# Side-chain replacements in a minibinder against a DUF1878 protein

The target was a DUF1878 domain-containing protein from Bacillota, and the site considered here was a mostly helical surface with adjoining loops.

Target sequence: MLINEEQNETINFHLQLLSRTIDMNRFPFTKLVIEKNITKSDYEKLFNMLNELERQYKKQKEEGFLDFSSLLVQFAGMLNERFEPTTLVYALKKEGYYPSLMSEFIKILES

Starting sequence of the 85-residue helical minibinder: MSDEERNNIKMTKFEKALAKALVRALRAVKTEEEKEFIGKILDNGAQHKKLPKFVMDVLKAILDNPGAMSLDDALKLMDETIKQN

Predicted structure:
């Protein structure tokens, strides 16, 4: 036990105060992570998956690919079920994560 | 058109995009590894009802008969399948 109950209650209270002062609409991905109770482990798994998709995306672009539907399929197949895929894509784009890849996903979603 | 099956036919924006992305991916598959991966996605989708059965049936037919139709024809079939259901 690294933190006693009183310290844990104080930390939680301070987090509540911070959440009230931050405009979470400016940070829709961070808001999703908090609202969906995403653990640090699941957060890291998400970014490991996204990093791999970004690597494939860069390779496919270098090879002259113009259609990235296979990456959206992989995303859908590997995505943690706590996330709604469309909401996540727009949230990641809004906070500037993988902006080119997210733009390609948005093109597919909007076609 | 109020029964449970008709209500399950109305697809979200993501589901429509995923269905068409799967058609494109199935027509672009070049390796057995890619085919196996997409097949697992289709099986998972059917088991967890991520896509309507009529869509999954079309996707399975495309997967099982590569080259039976062009990409444009496959996309048109999917669009018509979505509209008719």
């Amino acid at each position: 036990m690294l933190i006693n109950e009183e310290q844990n209650e104080t930390i939680n209270f301070h987090l509540q105060l911070l959440s009230r002062t931050i405009d979470m609409n400016r940070f829709p991905f961070t808001k999703l992570v908090i609202e969906k109770n995403i653990t640090k482990s699941d957060y890291e798994k998400l970014f490991n998956m996204l990093n791999e998709l970004e690597r494939q995306y860069k390779k496919q672009k270098e090879e002259g690919f113009l259609d990235f539907s296979s990456l959206l399929v992989q995303f859908a197949g590997m995505l943690n079920e706590r996330f709604e895929p469309t909401t996540l894509v727009y949230a990641l784009k809004k906070e500037g994560y993988y902006p080119s890849l997210m733009s390609e996903f948005i093109k597919i979603l909007e076609s | 058109m109020s029964d449970e099956e008709r209500n399950n036919i109305k697809m979200t924006k993501f589901e429509k995009a995923l269905a068409k992305a799967l058609v494109r991916a199935l027509r672009a598959v070049k390796t057995e590894e890619e085919k196996e991966f997409i097949g697992k996605i289709l099986d998972n989708g059917a088991q967890h009802k991520k896509l309507p059965k009529f869509v999954m049936d079309v996707l399975k037919a495309i997967l099982d008969n590569p080259g039976a139709m062009s990409l444009d024809d496959a996309l048109k079939l999917m669009d018509e399948t979505i509209k008719q259901n």

The target's site included helical residues from Ser69 to Gly77, along with Pro85, Thr86 and Ile108 to Glu110. Loops supplied Asp67, Glu81 and Phe83.

Every structure and binding outcome below came from computation, and nothing was measured. Each variant was compared with the parent sequence, meaning the best design up to that point.

## Lysine 20 to glutamine and alanine 21 to threonine

With lysine 20 changed to glutamine and alanine 21 to threonine, the parent sequence was predicted to remain the better binder. These helix 2 replacements removed a charge and added a branched side chain. Neither design could be placed reliably on the target, so contacts offered no explanation.

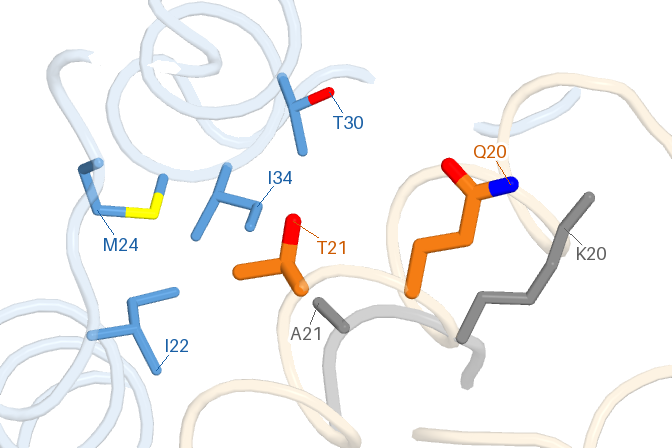
Lysine 20 to glutamine and alanine 21 to threonine, with the parent overlaid on the variant's pose: old side chains gray, new ones orange, and target Ile22, Met24, Thr30 and Ile34 blue. Dashes in these pictures mark polar contacts in a single prediction; the text counts only contacts that most of the models share.

## Phenylalanine 14 to tyrosine and alanine 17 to leucine

The complex bearing phenylalanine 14 to tyrosine and alanine 17 to leucine was predicted to be looser than the parent's. Helix 2 gained a hydroxyl and extra bulk, but the pose stayed uncertain, and neither replacement could be blamed individually.

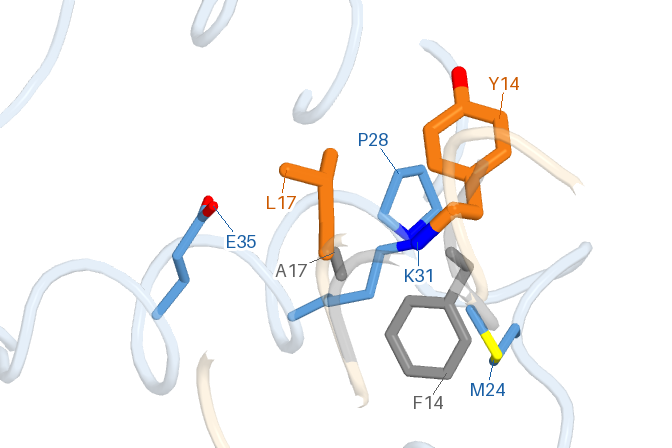
Phenylalanine 14 to tyrosine and alanine 17 to leucine, overlaid near target Met24, Pro28, Lys31 and Glu35.

## Phenylalanine 14 to isoleucine

Carrying phenylalanine 14 to isoleucine, the binder was impaired in predicted binding. The aromatic ring may have been useful, although no dependable pose showed how.

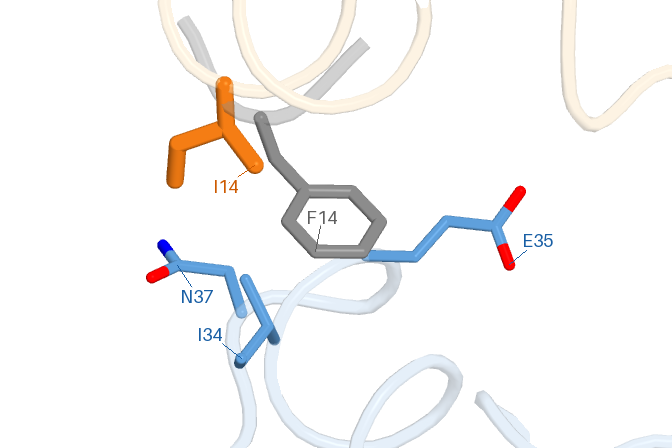
Phenylalanine 14 to isoleucine, overlaid near target Ile34, Glu35 and Asn37.

## Arginine 24 to histidine

Changing arginine 24 to histidine was expected to leave the binder holding the target less tightly. A long, positive side chain on helix 2 became a shorter, mostly neutral ring. The binding geometry remained unresolved, and the starting sequence stayed the parent.

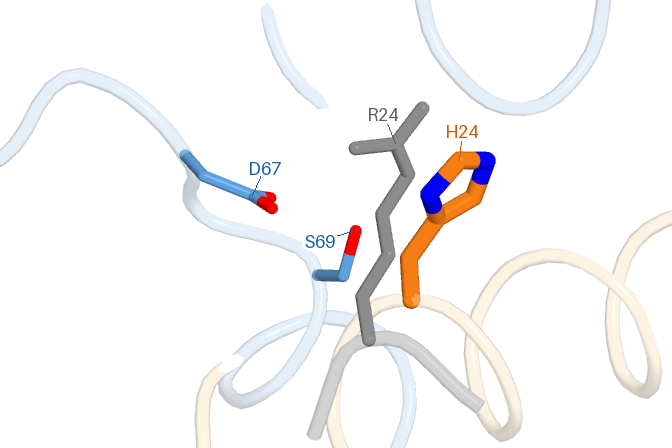
Arginine 24 to histidine, with target Asp67 and Ser69.

## Isoleucine 38 to tyrosine and histidine 48 to phenylalanine

The variant combining isoleucine 38 to tyrosine with histidine 48 to phenylalanine was predicted to be strongly affinity-enhancing. The binder now took a well-defined position. Its Tyr38, on helix 3, rested against target Val73, while Phe48, on helix 4, covered target Val73, Ala76 and Gly77.

Alanine and glycine leave a shallow surface on a helix, which plausibly suited a flat, nonpolar ring. This comparison could not divide the credit, and both replacements were carried forward.

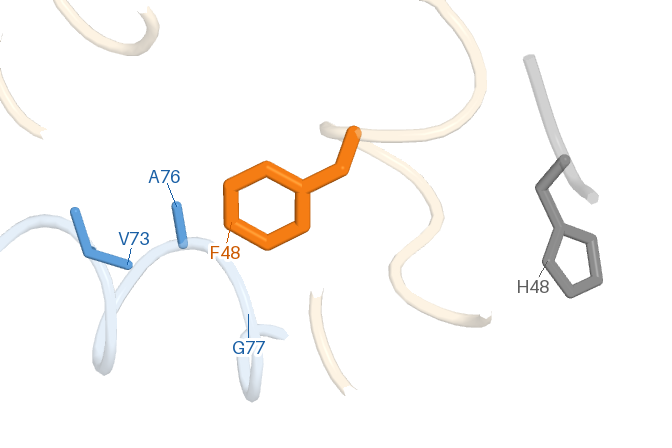
Histidine 48 to phenylalanine, overlaid near target Val73, Ala76 and Gly77.

## Alanine 17 to isoleucine

Alanine 17 was changed to isoleucine, and the modelled grip stayed about as it was. Alanine had touched target Leu109, and isoleucine also reached Ile108, but binder Ala21 lost contact with target Ser69. Gain and loss may have cancelled, and alanine was retained.

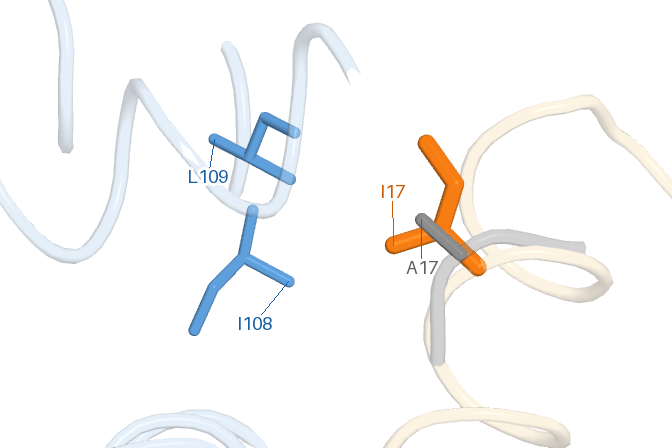
Alanine 17 to isoleucine, with target Ile108 and Leu109.

## Aspartate 72 to glutamate

With aspartate 72 changed to glutamate, the variant roughly matched the parent in predicted binding. Neither acid at this helix 6 position engaged the target consistently, so the extra length probably mattered little. The parent was kept.

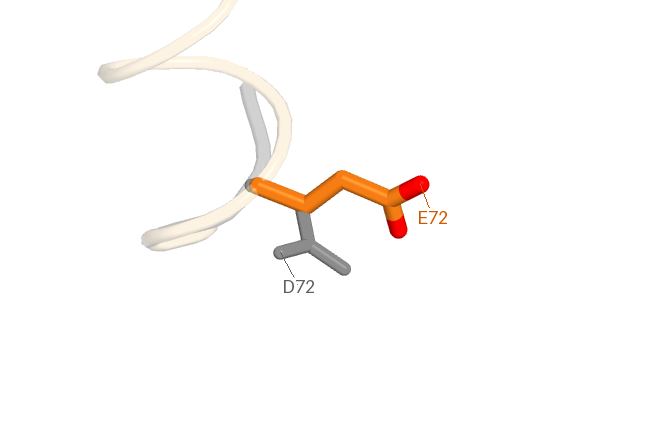
Aspartate 72 to glutamate, with no target residue near enough to draw.

## Alanine 25 to threonine

The complex bearing alanine 25 to threonine was predicted to be tighter than the parent's. On helix 2, alanine had simply rested against target Ser70. Threonine preserved that contact and added a hydrogen bond to the serine's backbone. A small side chain offering a hydroxyl apparently suited this polar spot, and Thr25 entered the parent sequence.

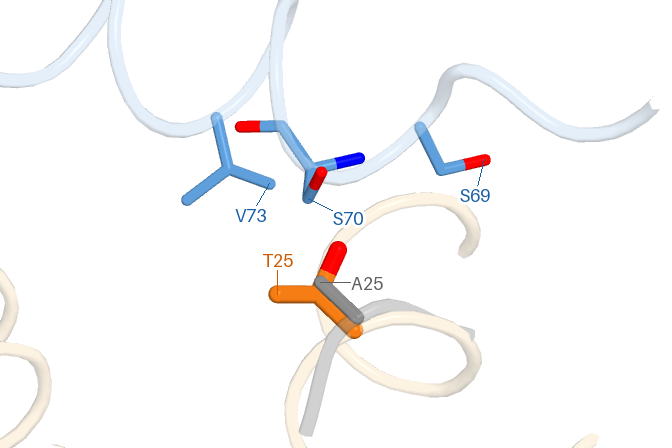
Alanine 25 to threonine, with target Ser69, Ser70 and Val73.

## Alanine 17 to phenylalanine and phenylalanine 37 to leucine

Carrying alanine 17 to phenylalanine and phenylalanine 37 to leucine, the binder was severely impaired in predicted binding. In the parent, Ala17 met target Leu109 and Phe37 met target Gln74, whereas the variant had no reliable placement. A ring at 17 may have crowded the interface, or losing the ring at 37 may have weakened packing. The effects were not separated, and both replacements were dropped.

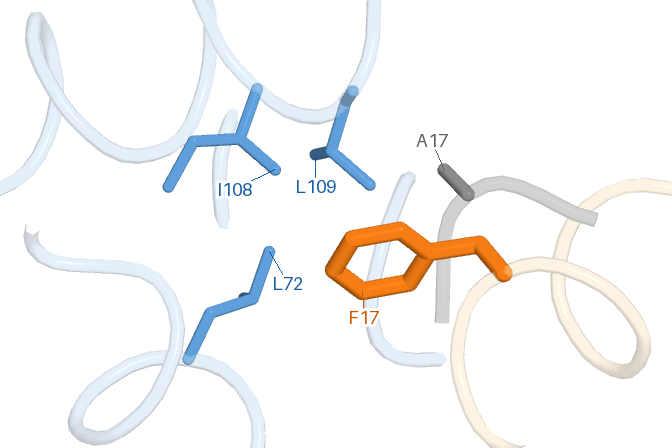
Alanine 17 to phenylalanine, with target Leu72, Ile108 and Leu109.

## Phenylalanine 37 to tyrosine

Changing phenylalanine 37 to tyrosine was expected to leave binding about as tight. Phenylalanine on helix 3 had lain against target Gln74, which tyrosine only grazed. Either ring seemed acceptable, and phenylalanine stayed.

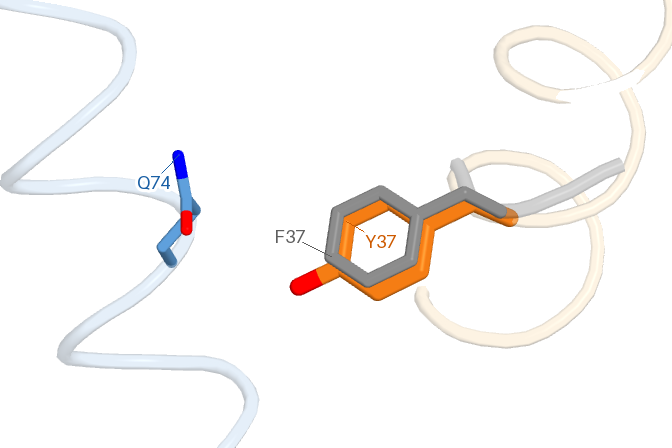
Phenylalanine 37 to tyrosine, with target Gln74.

## Alanine 28 to lysine

The alanine 28 to lysine variant was computed to be roughly affinity-preserving. Alanine on helix 2 had made no lasting target contact, while lysine formed a salt bridge with target Asp67. Such bridges often barely repay the cost of displacing water and restraining a flexible side chain, as may have happened here. Lysine was not adopted.

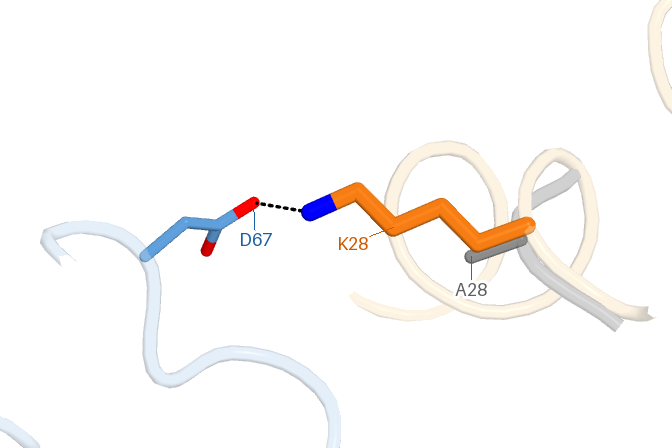
Alanine 28 to lysine, with target Asp67.

## Tyrosine 38 to serine

Tyrosine 38 was changed to serine, and the modelled grip loosened greatly. Serine did not maintain the contact with target Val73. Binder Arg24, Ala46 and Gln47 also lost their packing against target Ser69, Glu81 and Ala76, respectively, although binder Phe14 gained contact with Ala76. The large tyrosine apparently helped seat the whole binder, and it was retained.

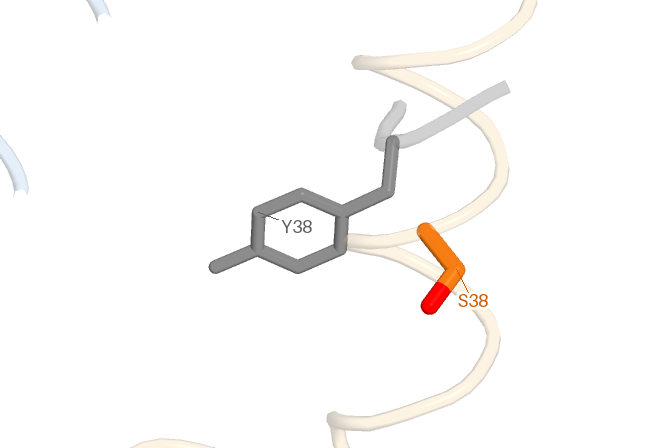
Tyrosine 38 to serine in overlay, with no target residue near enough to draw.

## Leucine 22 to alanine

With leucine 22 changed to alanine, the variant was predicted to outperform the parent as a binder. Leucine on helix 2 had pressed against target Val73. Alanine hardly reached it, but binder Phe14 gained contact with target Ala76.

Trimming the side chain may have relieved crowding around Val73 and let the binder settle. The Phe14 contact alone was no guarantee, since it had also appeared with serine at 38. Ala22 was carried forward.

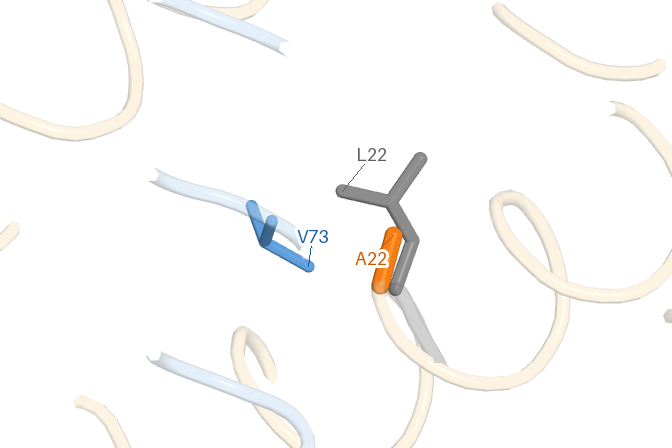
Leucine 22 to alanine, with target Val73.

## Phenylalanine 48 to aspartate

The complex bearing phenylalanine 48 to aspartate was predicted to be far looser than the parent's. Packing over target Val73, Ala76 and Gly77 gave way to a negative charge near target Glu81. Binder Tyr38 lost target Val73, and binder Phe14 and Gln47 lost target Ala76.

Binder Lys50 gained hydrogen bonds to the target backbone at Ala76 and Leu79, but lost packing and charge repulsion probably outweighed them.

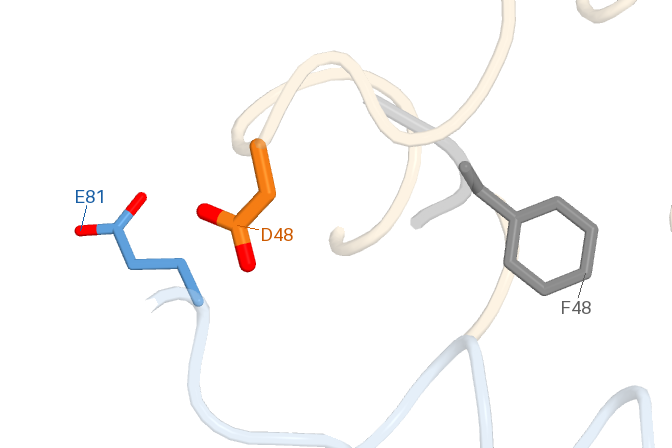
Phenylalanine 48 to aspartate, overlaid near target Glu81.

## Phenylalanine 48 to lysine

Carrying phenylalanine 48 to lysine, the binder was impaired in predicted binding. Lysine left the nonpolar patch to lie against target Glu81 in a salt bridge, and binder Lys50 hydrogen-bonded to the backbone of target Ala76. Binder Phe14 lost Ala76, while binder Gln47 lost both Ala76 and target Pro85.

Complementary charge may explain why the penalty was milder than with aspartate, but neither charge substituted for the ring. Phe48 stayed.

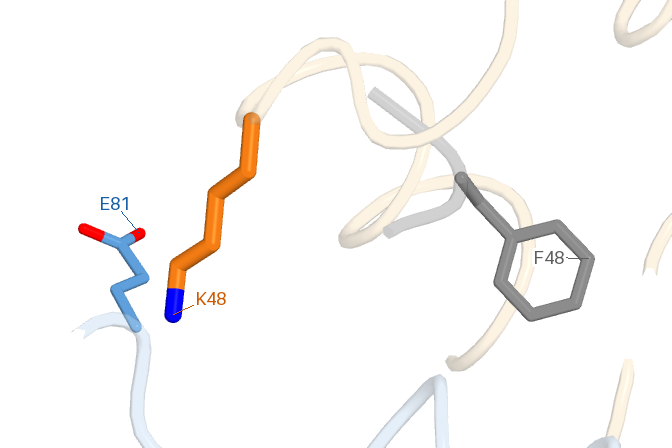
Phenylalanine 48 to lysine, overlaid near target Glu81.

## Glutamine 47 to methionine

Changing glutamine 47 to methionine was expected to leave binding about as tight. Both side chains reached from helix 4 to target Ala76 and Pro85, suggesting that their similar length mattered more than polarity. Glutamine was kept.

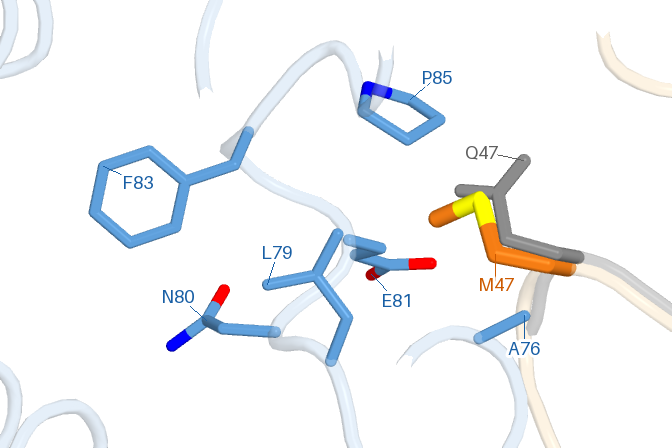
Glutamine 47 to methionine, with target Ala76, Leu79, Asn80, Glu81, Phe83 and Pro85.

## Alanine 46 to tyrosine

The alanine 46 to tyrosine variant was computed to be roughly affinity-preserving. Either residue on helix 4 touched target Glu81, a charged loop residue that probably offered a ring little nonpolar surface. The parent was unchanged.

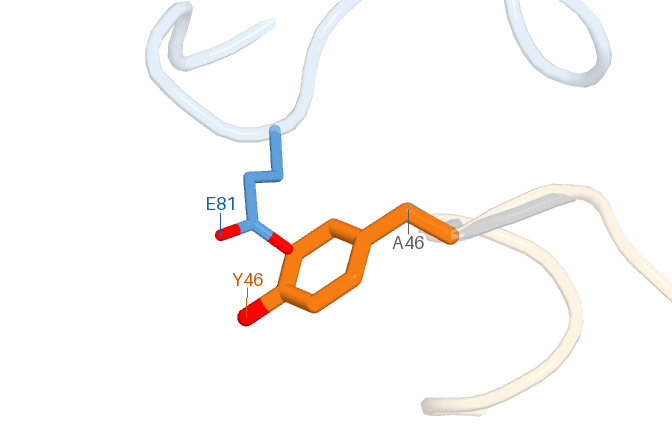
Alanine 46 to tyrosine, with target Glu81.

## The best design

The highest-ranked sequence was: MSDEERNNIKMTKFEKALAKAAVRTLRAVKTEEEKEFYGKILDNGAQFKKLPKFVMDVLKAILDNPGAMSLDDALKLMDETIKQN

It combined leucine 22 to alanine, alanine 25 to threonine, isoleucine 38 to tyrosine and histidine 48 to phenylalanine. It was predicted to bind far better than the start, through a confidently modelled interface.

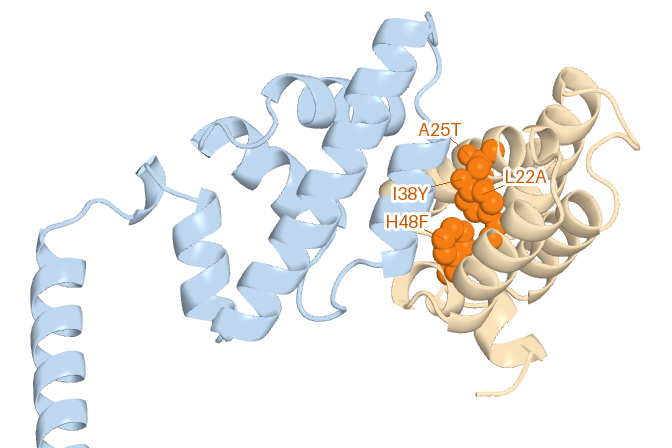
The final complex, with the target pale blue, the binder pale orange and side chains differing from the start as orange spheres.

## What this target wanted from a binder

The predictions favored nonpolar coverage of target Val73, Ala76 and Gly77, chiefly by aromatic binder residues at 38 and 48, joined by Leu18 and Ile41. Nearby, they preferred a small side chain at 22 and a threonine at 25 that bonded to the backbone of target Ser70.

Around this center, binder Phe14 met target Ala76, Pro85 and Leu109, and binder Arg24 paired with target Asp67. Both seemed worth keeping, although they were varied only before the pose was defined. Position 37 accepted phenylalanine or tyrosine, and position 47 glutamine or methionine.

The predictions argued against serine at 38, either charge at 48 (especially a negative one), and phenylalanine at 17 combined with leucine at 37. Extra bulk at 46 and a salt bridge from 28 brought no computed benefit, so the priority was a close fit over the central nonpolar patch.